# Mutating a minibinder against a Holliday junction resolvase

The target is Holliday junction resolvase from Saprospira.

Target sequence: MRKILIAVIGKPASVQSNGKRRERWKGEIRKEAKKILAKRKDLPSEKEMELSISYYYHRETDLDTDNIIKPIQDALNGAVYLDDKQVKKVSAHGRNIYDIQDIRGAKAYLIRCFQEAFRQEKDFISITIEAYELQTRLS

Starting minibinder: QEDEELEELKDVLKELIDEVIDSIIDAADSSDDDDDDADDYAKWGSAFDAFRWLRKYYVRNKIVLERLQ

Predicted structure:
Amino acid sequence: MRKILIAVIGKPASVQSNGKRRERWKGEIRKEAKKILAKRKDLPSEKEMELSISYYYHRETDLDTDNIIKPIQDALNGAVYLDDKQVKKVSAHGRNIYDIQDIRGAKAYLIRCFQEAFRQEKDFISITIEAYELQTRLS
Amino acid sequence: QEDEELEELKDVLKELIDEVIDSIIDAADSSDDDDDDADDYAKWGSAFDAFRWLRKYYVRNKIVLERLQ
Repeated sequence: MRKILIAVIGKPASVQSNGKRRERWKGEIRKEAKKILAKRKDLPSEKEMELSISYYYHRETDLDTDNIIKPIQDALNGAVYLDDKQVKKVSAHGRNIYDIQDIRGAKAYLIRCFQEAFRQEKDFISITIEAYELQTRLS
Repeated sequence: QEDEELEELKDVLKELIDEVIDSIIDAADSSDDDDDDADDYAKWGSAFDAFRWLRKYYVRNKIVLERLQ
């Protein structure tokens, strides 16, 4: 499965946000996913997957990284995978956007999102989805 | 009044950072059919150095501007 990269401008909703806030945020993710995945004929997939989230904030935030995962994972259901049980590994990282010093090797799509967020002093996230590799070593 | 000058400097730095990032993206996009990656890395090196310097200067001036409020 070819790696998927989705980037969304905005502060992510938490599992503790009210339902209206969570649904608006999920809608923003689905909107961007639809644009990025329009040409992907292999989706939604039945494969097991790994989900990686990077949250770039422009100001320090009380938002815990574990609390942003579920709304994002739920938003991709039906677009990327059929059942969120297919996600076998999930990770989330928070990074201050003003600490980014190296953009070499990043996809142009991600660099444009960073540029817009940096210019507008807004938060953004990046979401990476890829096939989960079978682990045969006990660790 | 000094706030206005610092805010204008901040806006100018945003524009310069934009131009440098656009240059990086254009260099990456223009090399998709080329087999000469060394030239692309040289372009990225100079633009990347400019990006790091301008970003650092922008952040420093943003902090100064916020303290003057």

Every structure and binding outcome here is a computed prediction, and none has been measured.

## 1. I25D and W44T

Should I25D and W44T be adopted, the target is predicted to be held far more weakly than by the starting design. Ile25, in the binder's first helix, rests against target Ile111 and Arg112, while Trp44, in the second, only grazes target Arg104 and Gly105. The mutant has no reliable pose. A charge beside Ile111 is plausibly costly, although W44T may contribute.

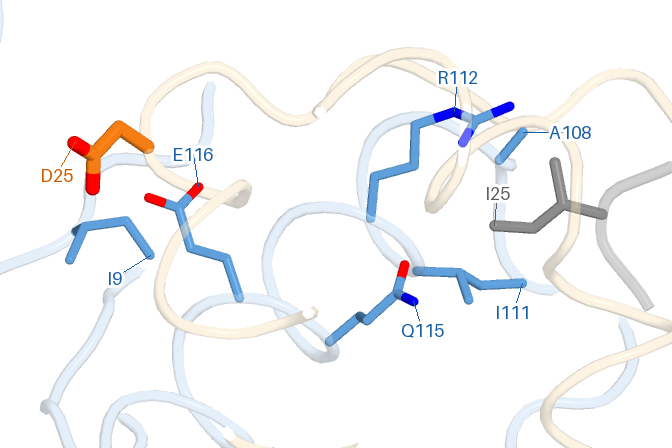
I25D on the earlier design's pose, with the old side chain gray, the new one orange and target residues, including Ala108, Ile111 and Arg112, blue. Here and below, any dashes link polar atoms that lie close in one sampled model; the text goes by what most predictions agree on, which may be fewer bonds.

## 2. I25L and R55V

With I25L and R55V, predicted binding improves greatly over the starting design. Leu25 keeps target Ile111 and Arg112 and also reaches Ala108. Binder Arg55 gives up hydrogen bonds to the backbone of target Tyr98 and Ile100, along with nearby packing; valine only brushes those two residues. Binder Lys56 now meets target Gln101.

Leucine may fit better, and it favors a helix more than isoleucine does, but the credit cannot be divided. Both mutations are carried forward in the best design so far.

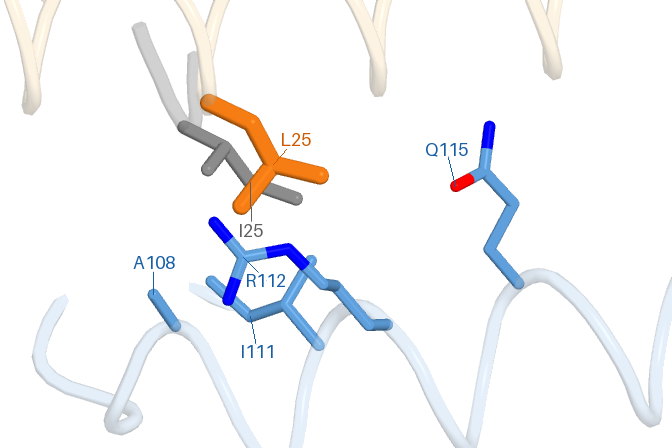
I25L beside target Ala108, Ile111, Arg112 and Gln115.

## 3. F48R and F51R

Following F48R and F51R, the target is expected to be bound far worse than by the best design so far. In the second helix, Phe48 lies against target Ile103 and Arg104, and Phe51 against Gln101, Ile103 and Phe114. No dependable complex is found with the arginines, which probably suit this largely nonpolar patch poorly and may be repelled by Arg104.

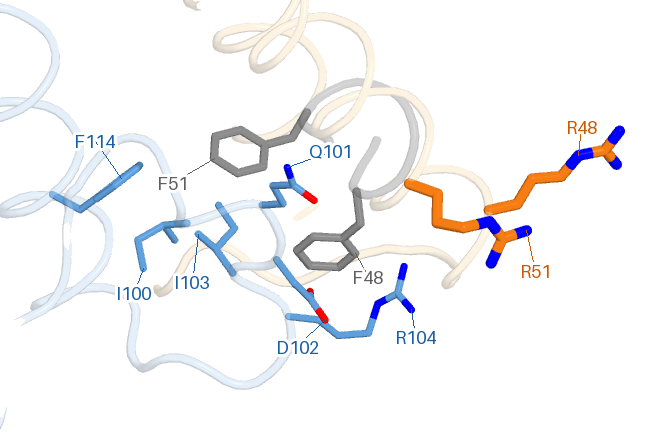
F48R and F51R on the earlier design's pose, near target Gln101, Ile103, Arg104 and Phe114.

## 4. I21Y and K56Y

The I21Y/K56Y mutant may well bind far less tightly than the best design so far. Binder Ile21 sits against Phe114 and Gln115 on a target helix, and binder Lys56 against Gln101 in a target loop. The mutant's placement is uncertain. Tyrosine could be too bulky for position 21, though either mutation might be responsible.

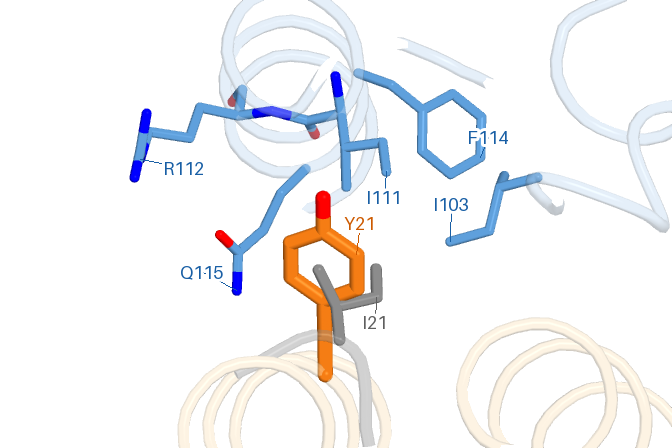
I21Y on the earlier design's pose, near target Ile111, Phe114 and Gln115.

## 5. I21T and L25A

The next mutant, I21T/L25A, is predicted to bind much more weakly than the best design so far. Binder Ile21 and Leu25, a turn apart, together cover the target helix from Ala108 to Gln115. Shrinking both leaves no convincing pose, presumably because too little nonpolar surface remains to meet target Ile111 and Phe114.

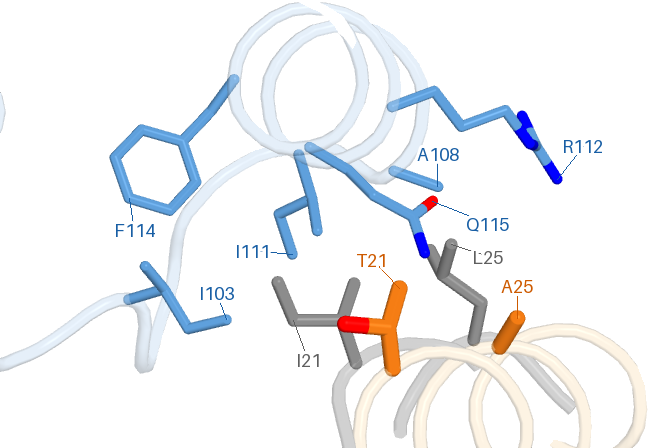
I21T and L25A on the earlier design's pose, facing target Ala108, Ile111, Phe114 and Gln115.

## 6. F48Q and F51E

Should F48Q and F51E be adopted, the modelled hold on the target is far weaker than in the best design so far. The rings that flank target Ile103 are lost again, and so is any clear pose. Since positive, negative and neutral polar side chains all feature in these poor pairings, the likely need is for nonpolar ring surface.

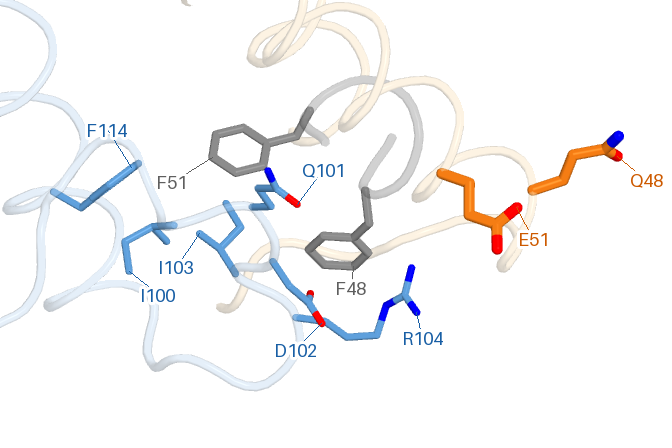
F48Q and F51E on the earlier design's pose, near target Ile103, Arg104 and Phe114.

## 7. K10A and D22E

With K10A and D22E, predicted binding deteriorates relative to the best design so far. Both lie in the first helix. Lys10 has only a glancing contact with target Glu121, and alanine has none that persists. Glu22 keeps the aspartate's hydrogen bond to target Gln115, but binder Asp18 loses its backbone hydrogen bond to that residue. The longer side chain may disturb the arrangement around Gln115, or the lysine's charge may be missed.

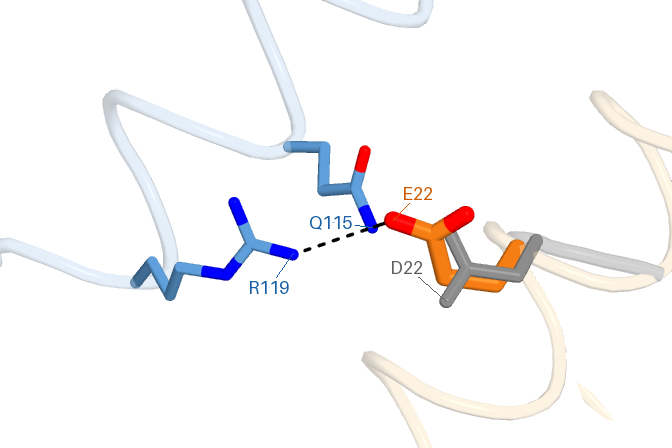
D22E beside target Gln115 and Arg119.

## 8. K14E and Y58R

Following K14E and Y58R, the target is predicted to be bound far worse than by the best design so far. Binder Lys14 lies along target Phe118 and Arg119, hydrogen-bonds to the Arg119 backbone and forms a salt bridge with Glu121. Binder Tyr58 contacts target Tyr98 and Phe118. The mutant cannot be placed with confidence. Glutamate would likely repel Glu121, and arginine removes a ring from an aromatic cluster; either could account for the loss.

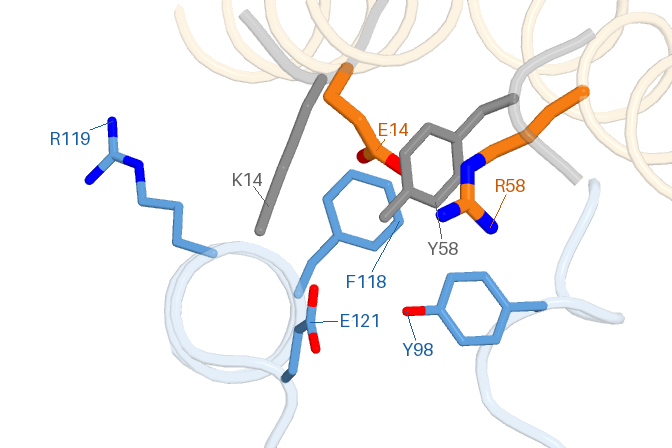
K14E and Y58R with target Tyr98, Phe118, Arg119 and Glu121.

## 9. K56S and Y58F

The K56S/Y58F mutant may well bind much less tightly than the best design so far. Serine shortens the binder side chain that meets target Gln101, while phenylalanine keeps the ring facing target Tyr98 and Phe118. Even so, no reliable pose emerges. The missing hydroxyl could matter, since Tyr58 hydrogen-bonds to target Glu121 in the starting design, but the contacts do not settle the cause.

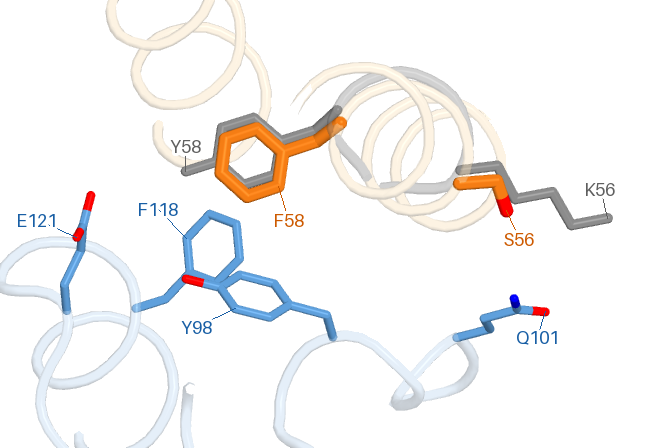
K56S and Y58F with target Tyr98, Gln101, Phe118 and Glu121.

## 10. W44F and F48Y

The mutant carrying W44F and F48Y is computed to bind more strongly than the best design so far. Neither tryptophan nor phenylalanine at binder position 44 makes lasting contact with the target. Tyr48 lies against target Ile103 and Arg104, just as phenylalanine does. Keeping a ring evidently preserves that packing, but the contacts do not explain the gain. This mutant becomes the best design so far, and both mutations are carried forward.

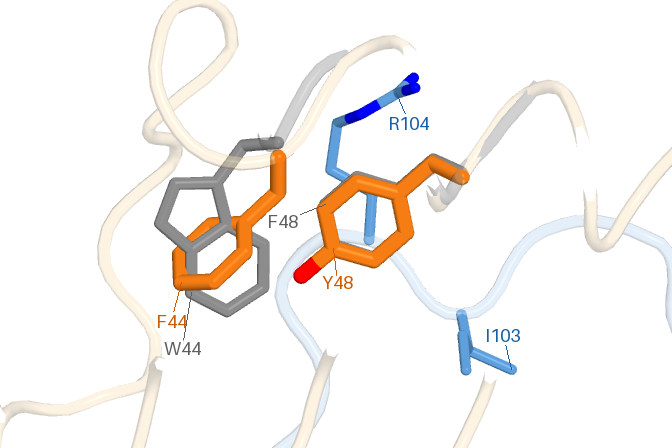
W44F and F48Y with target Ile103 and Arg104.

## 11. L25P and D37T

Should L25P and D37T be adopted, the target is expected to be held far more weakly than by the best design so far. The mutations remove Leu25 from target Ala108, Ile111 and Arg112, and take away the charge through which Asp37, in the binder's loop, pairs with target Lys107. No trustworthy pose remains. Proline lacks the backbone NH that a helix needs, so it probably distorts the first helix.

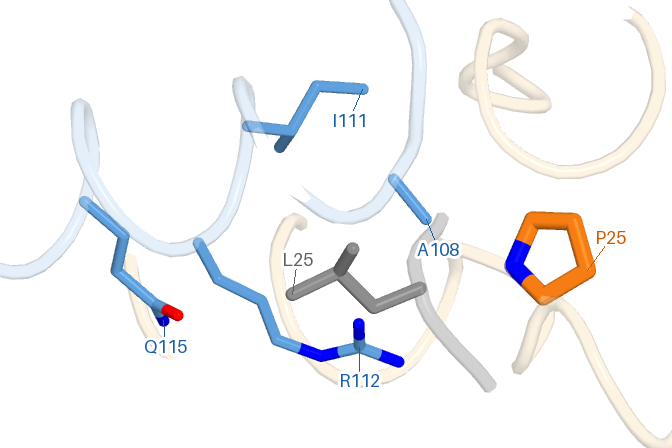
L25P on the earlier design's pose, beside target Ala108, Ile111 and Arg112.

## 12. I21L and F51Y

With I21L and F51Y, predicted binding falls far below that of the best design so far. Leu21 keeps the isoleucine's contacts with target Phe114 and Gln115. Tyr51 retains target Gln101 and Phe114 and gains a hydrogen bond to the Ile100 backbone, but loses Ile103. Altered nonpolar fit at either position may outweigh the new bond.

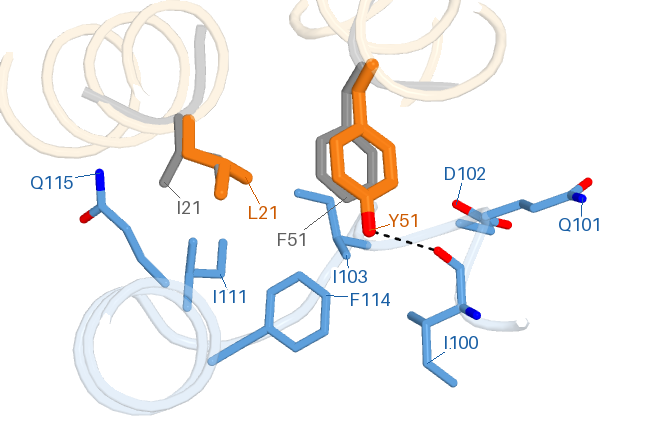
I21L and F51Y among target Ile100, Gln101, Ile103, Phe114 and Gln115.

## 13. F51Y and V55Q

Following F51Y and V55Q, the target is predicted to be bound worse than by the best design so far. Tyr51 again bonds to the backbone of target Ile100, this time keeping all the phenylalanine's partners, including Ile103. Gln55 extends the valine's faint contacts to target Ile97 and Phe118, and binder Asp49 gains a salt bridge with target Arg104. These additions do not explain a decline; one possibility is the cost of removing water from the new polar groups.

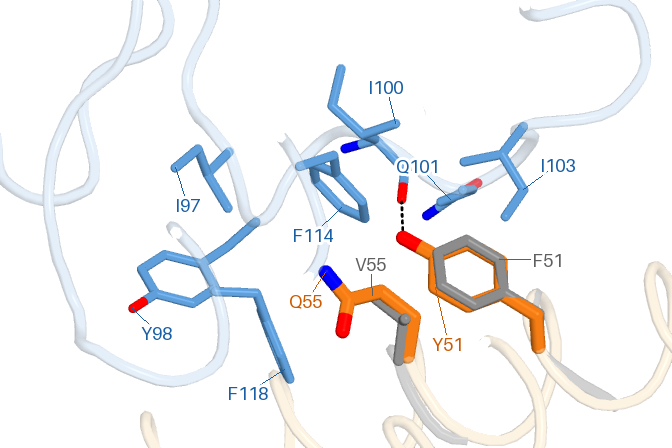
F51Y and V55Q among target Tyr98, Ile100, Ile103, Phe114 and Phe118.

## 14. L25I and F51Y

The L25I/F51Y mutant may well bind far less tightly than the best design so far. It restores the starting isoleucine opposite target Ile111 and adds a hydroxyl to the ring beside target Phe114, and its pose is unresolved. Tyr51 now appears in three mutants with weaker predictions, which suggests that this site prefers phenylalanine, although F51Y is never tested alone.

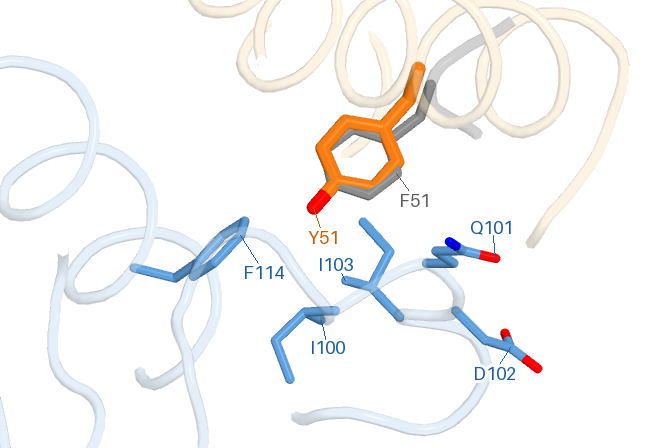
F51Y with target Ile100, Gln101, Ile103 and Phe114.

## 15. Y48D and K56S

The next mutant, Y48D/K56S, is predicted to bind much more weakly than the best design so far. The binder loses its ring against target Ile103 and Arg104 and its lysine against Gln101, and no firm pose is found. Aspartate might attract Arg104 but offers Ile103 little. K56S also occurs in mutant 9, so it remains a suspect too.

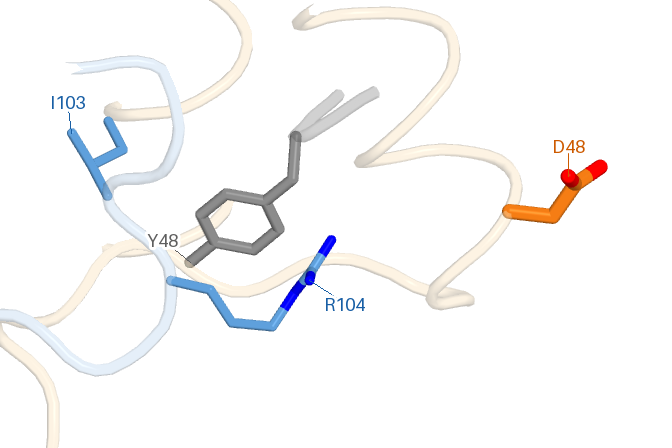
Y48D on the earlier design's pose, beside target Ile103 and Arg104.

## 16. L25I and V55Q

Should L25I and V55Q be adopted, the modelled hold on the target is far weaker than in the best design so far. Ile25 keeps target Ile111 and Arg112 but no longer reaches Ala108. Gln55 replaces the valine's light touch with a hydrogen bond to the backbone of target Ile100. This roughly reverses the contact changes of mutant 2, supporting leucine's longer reach as useful, though glutamine may share the blame.

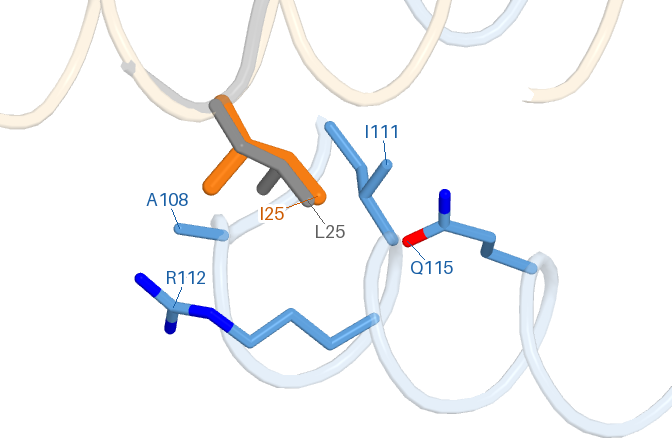
L25I beside target Ala108, Ile111, Arg112 and Gln115.

## 17. D22T and D37N

With D22T and D37N, predicted binding stays about level with the best design so far, which is retained. Thr22 preserves the hydrogen bond to target Gln115. Asn37 loses the salt bridge and packing with target Lys107, while binder Asp18 gains packing against target Arg119. Unless these changes offset one another, neither negative charge seems essential, which also points to proline as the main problem in mutant 11.

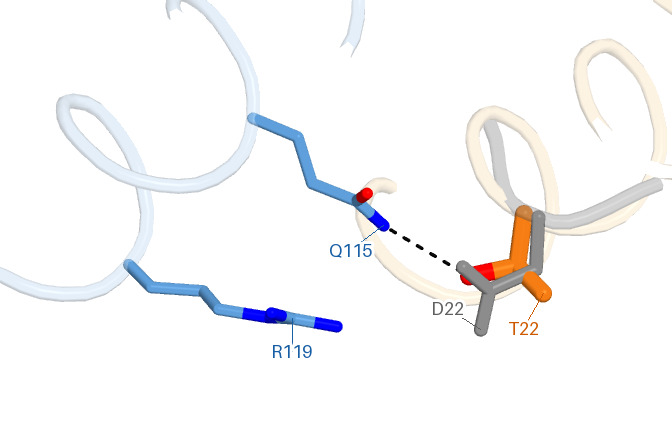
D22T beside target Gln115 and Arg119.

## 18. D36N and R52V

Following D36N and R52V, the target is expected to be bound far worse than by the best design so far. In the binder's loop, Asp36 has no stable target contact, and asparagine only skims target Ala108. Arg52 rests against target Gln101, which valine scarcely reaches, and binder Ile24 loses target Ile103. The shorter side chain may loosen the fit along this target loop, though D36N cannot be excluded.

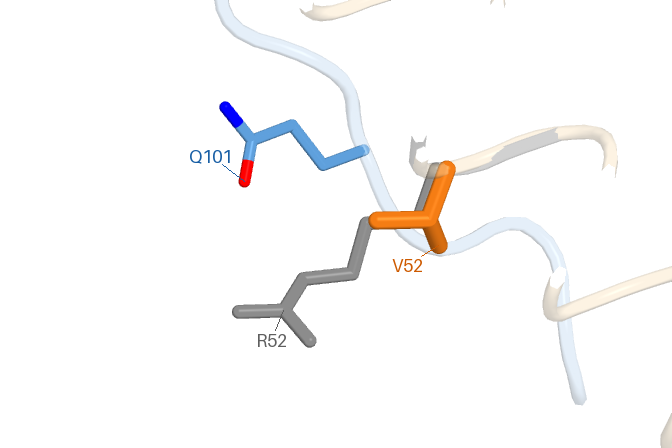
R52V beside target Gln101.

## What the predictions favor

The best design overall is mutant 10, which carries I25L, W44F, F48Y and R55V. It has a confidently modelled interface and is predicted to bind far better than the starting design.

Final sequence: QEDEELEELKDVLKELIDEVIDSILDAADSSDDDDDDADDYAKFGSAYDAFRWLVKYYVRNKIVLERLQ

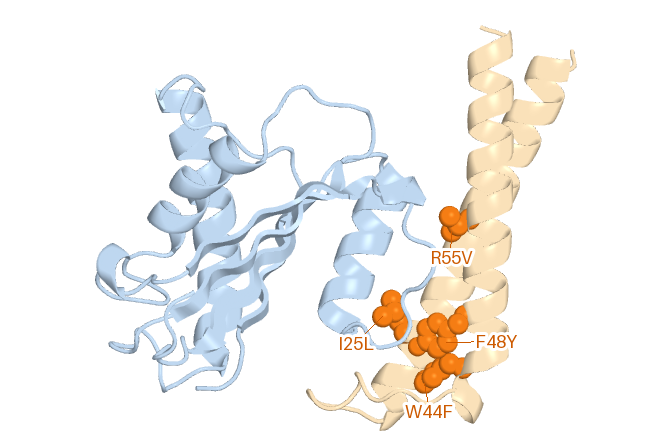
The final complex, with the target pale blue, the binder pale orange and side chains that differ from the start as orange spheres.

Because every mutant changes two positions, single-residue preferences are inferences. The predictions favor a nonpolar center. On the binder's first helix, Ile17, Ile21, Ile24 and Leu25 cover target Phe118, Phe114, Ile103 and Ile111, with leucine at 25 also reaching Ala108. On the second, they favor rings: tyrosine or phenylalanine at 48 and phenylalanine at 51 around target Ile103, and tyrosine at 58 against target Tyr98 and Phe118. Valine serves at 55 despite making little contact.

Around this center, the favored design pairs binder Lys14, Asp18 and Asp29 with target Glu121, Arg119 and Arg112, respectively. It keeps a short hydrogen-bonding side chain at 22 for target Gln115, and long ones at 52 and 56 beside target Gln101. The charge at binder position 37 appears dispensable.

The predictions disfavor charged or small side chains in the nonpolar center, changes of size or shape at 21, proline in the first helix, and charge reversal at 14. They also give no reason to add polar groups at 51 or 55 for the sake of a hydrogen bond to the target's backbone.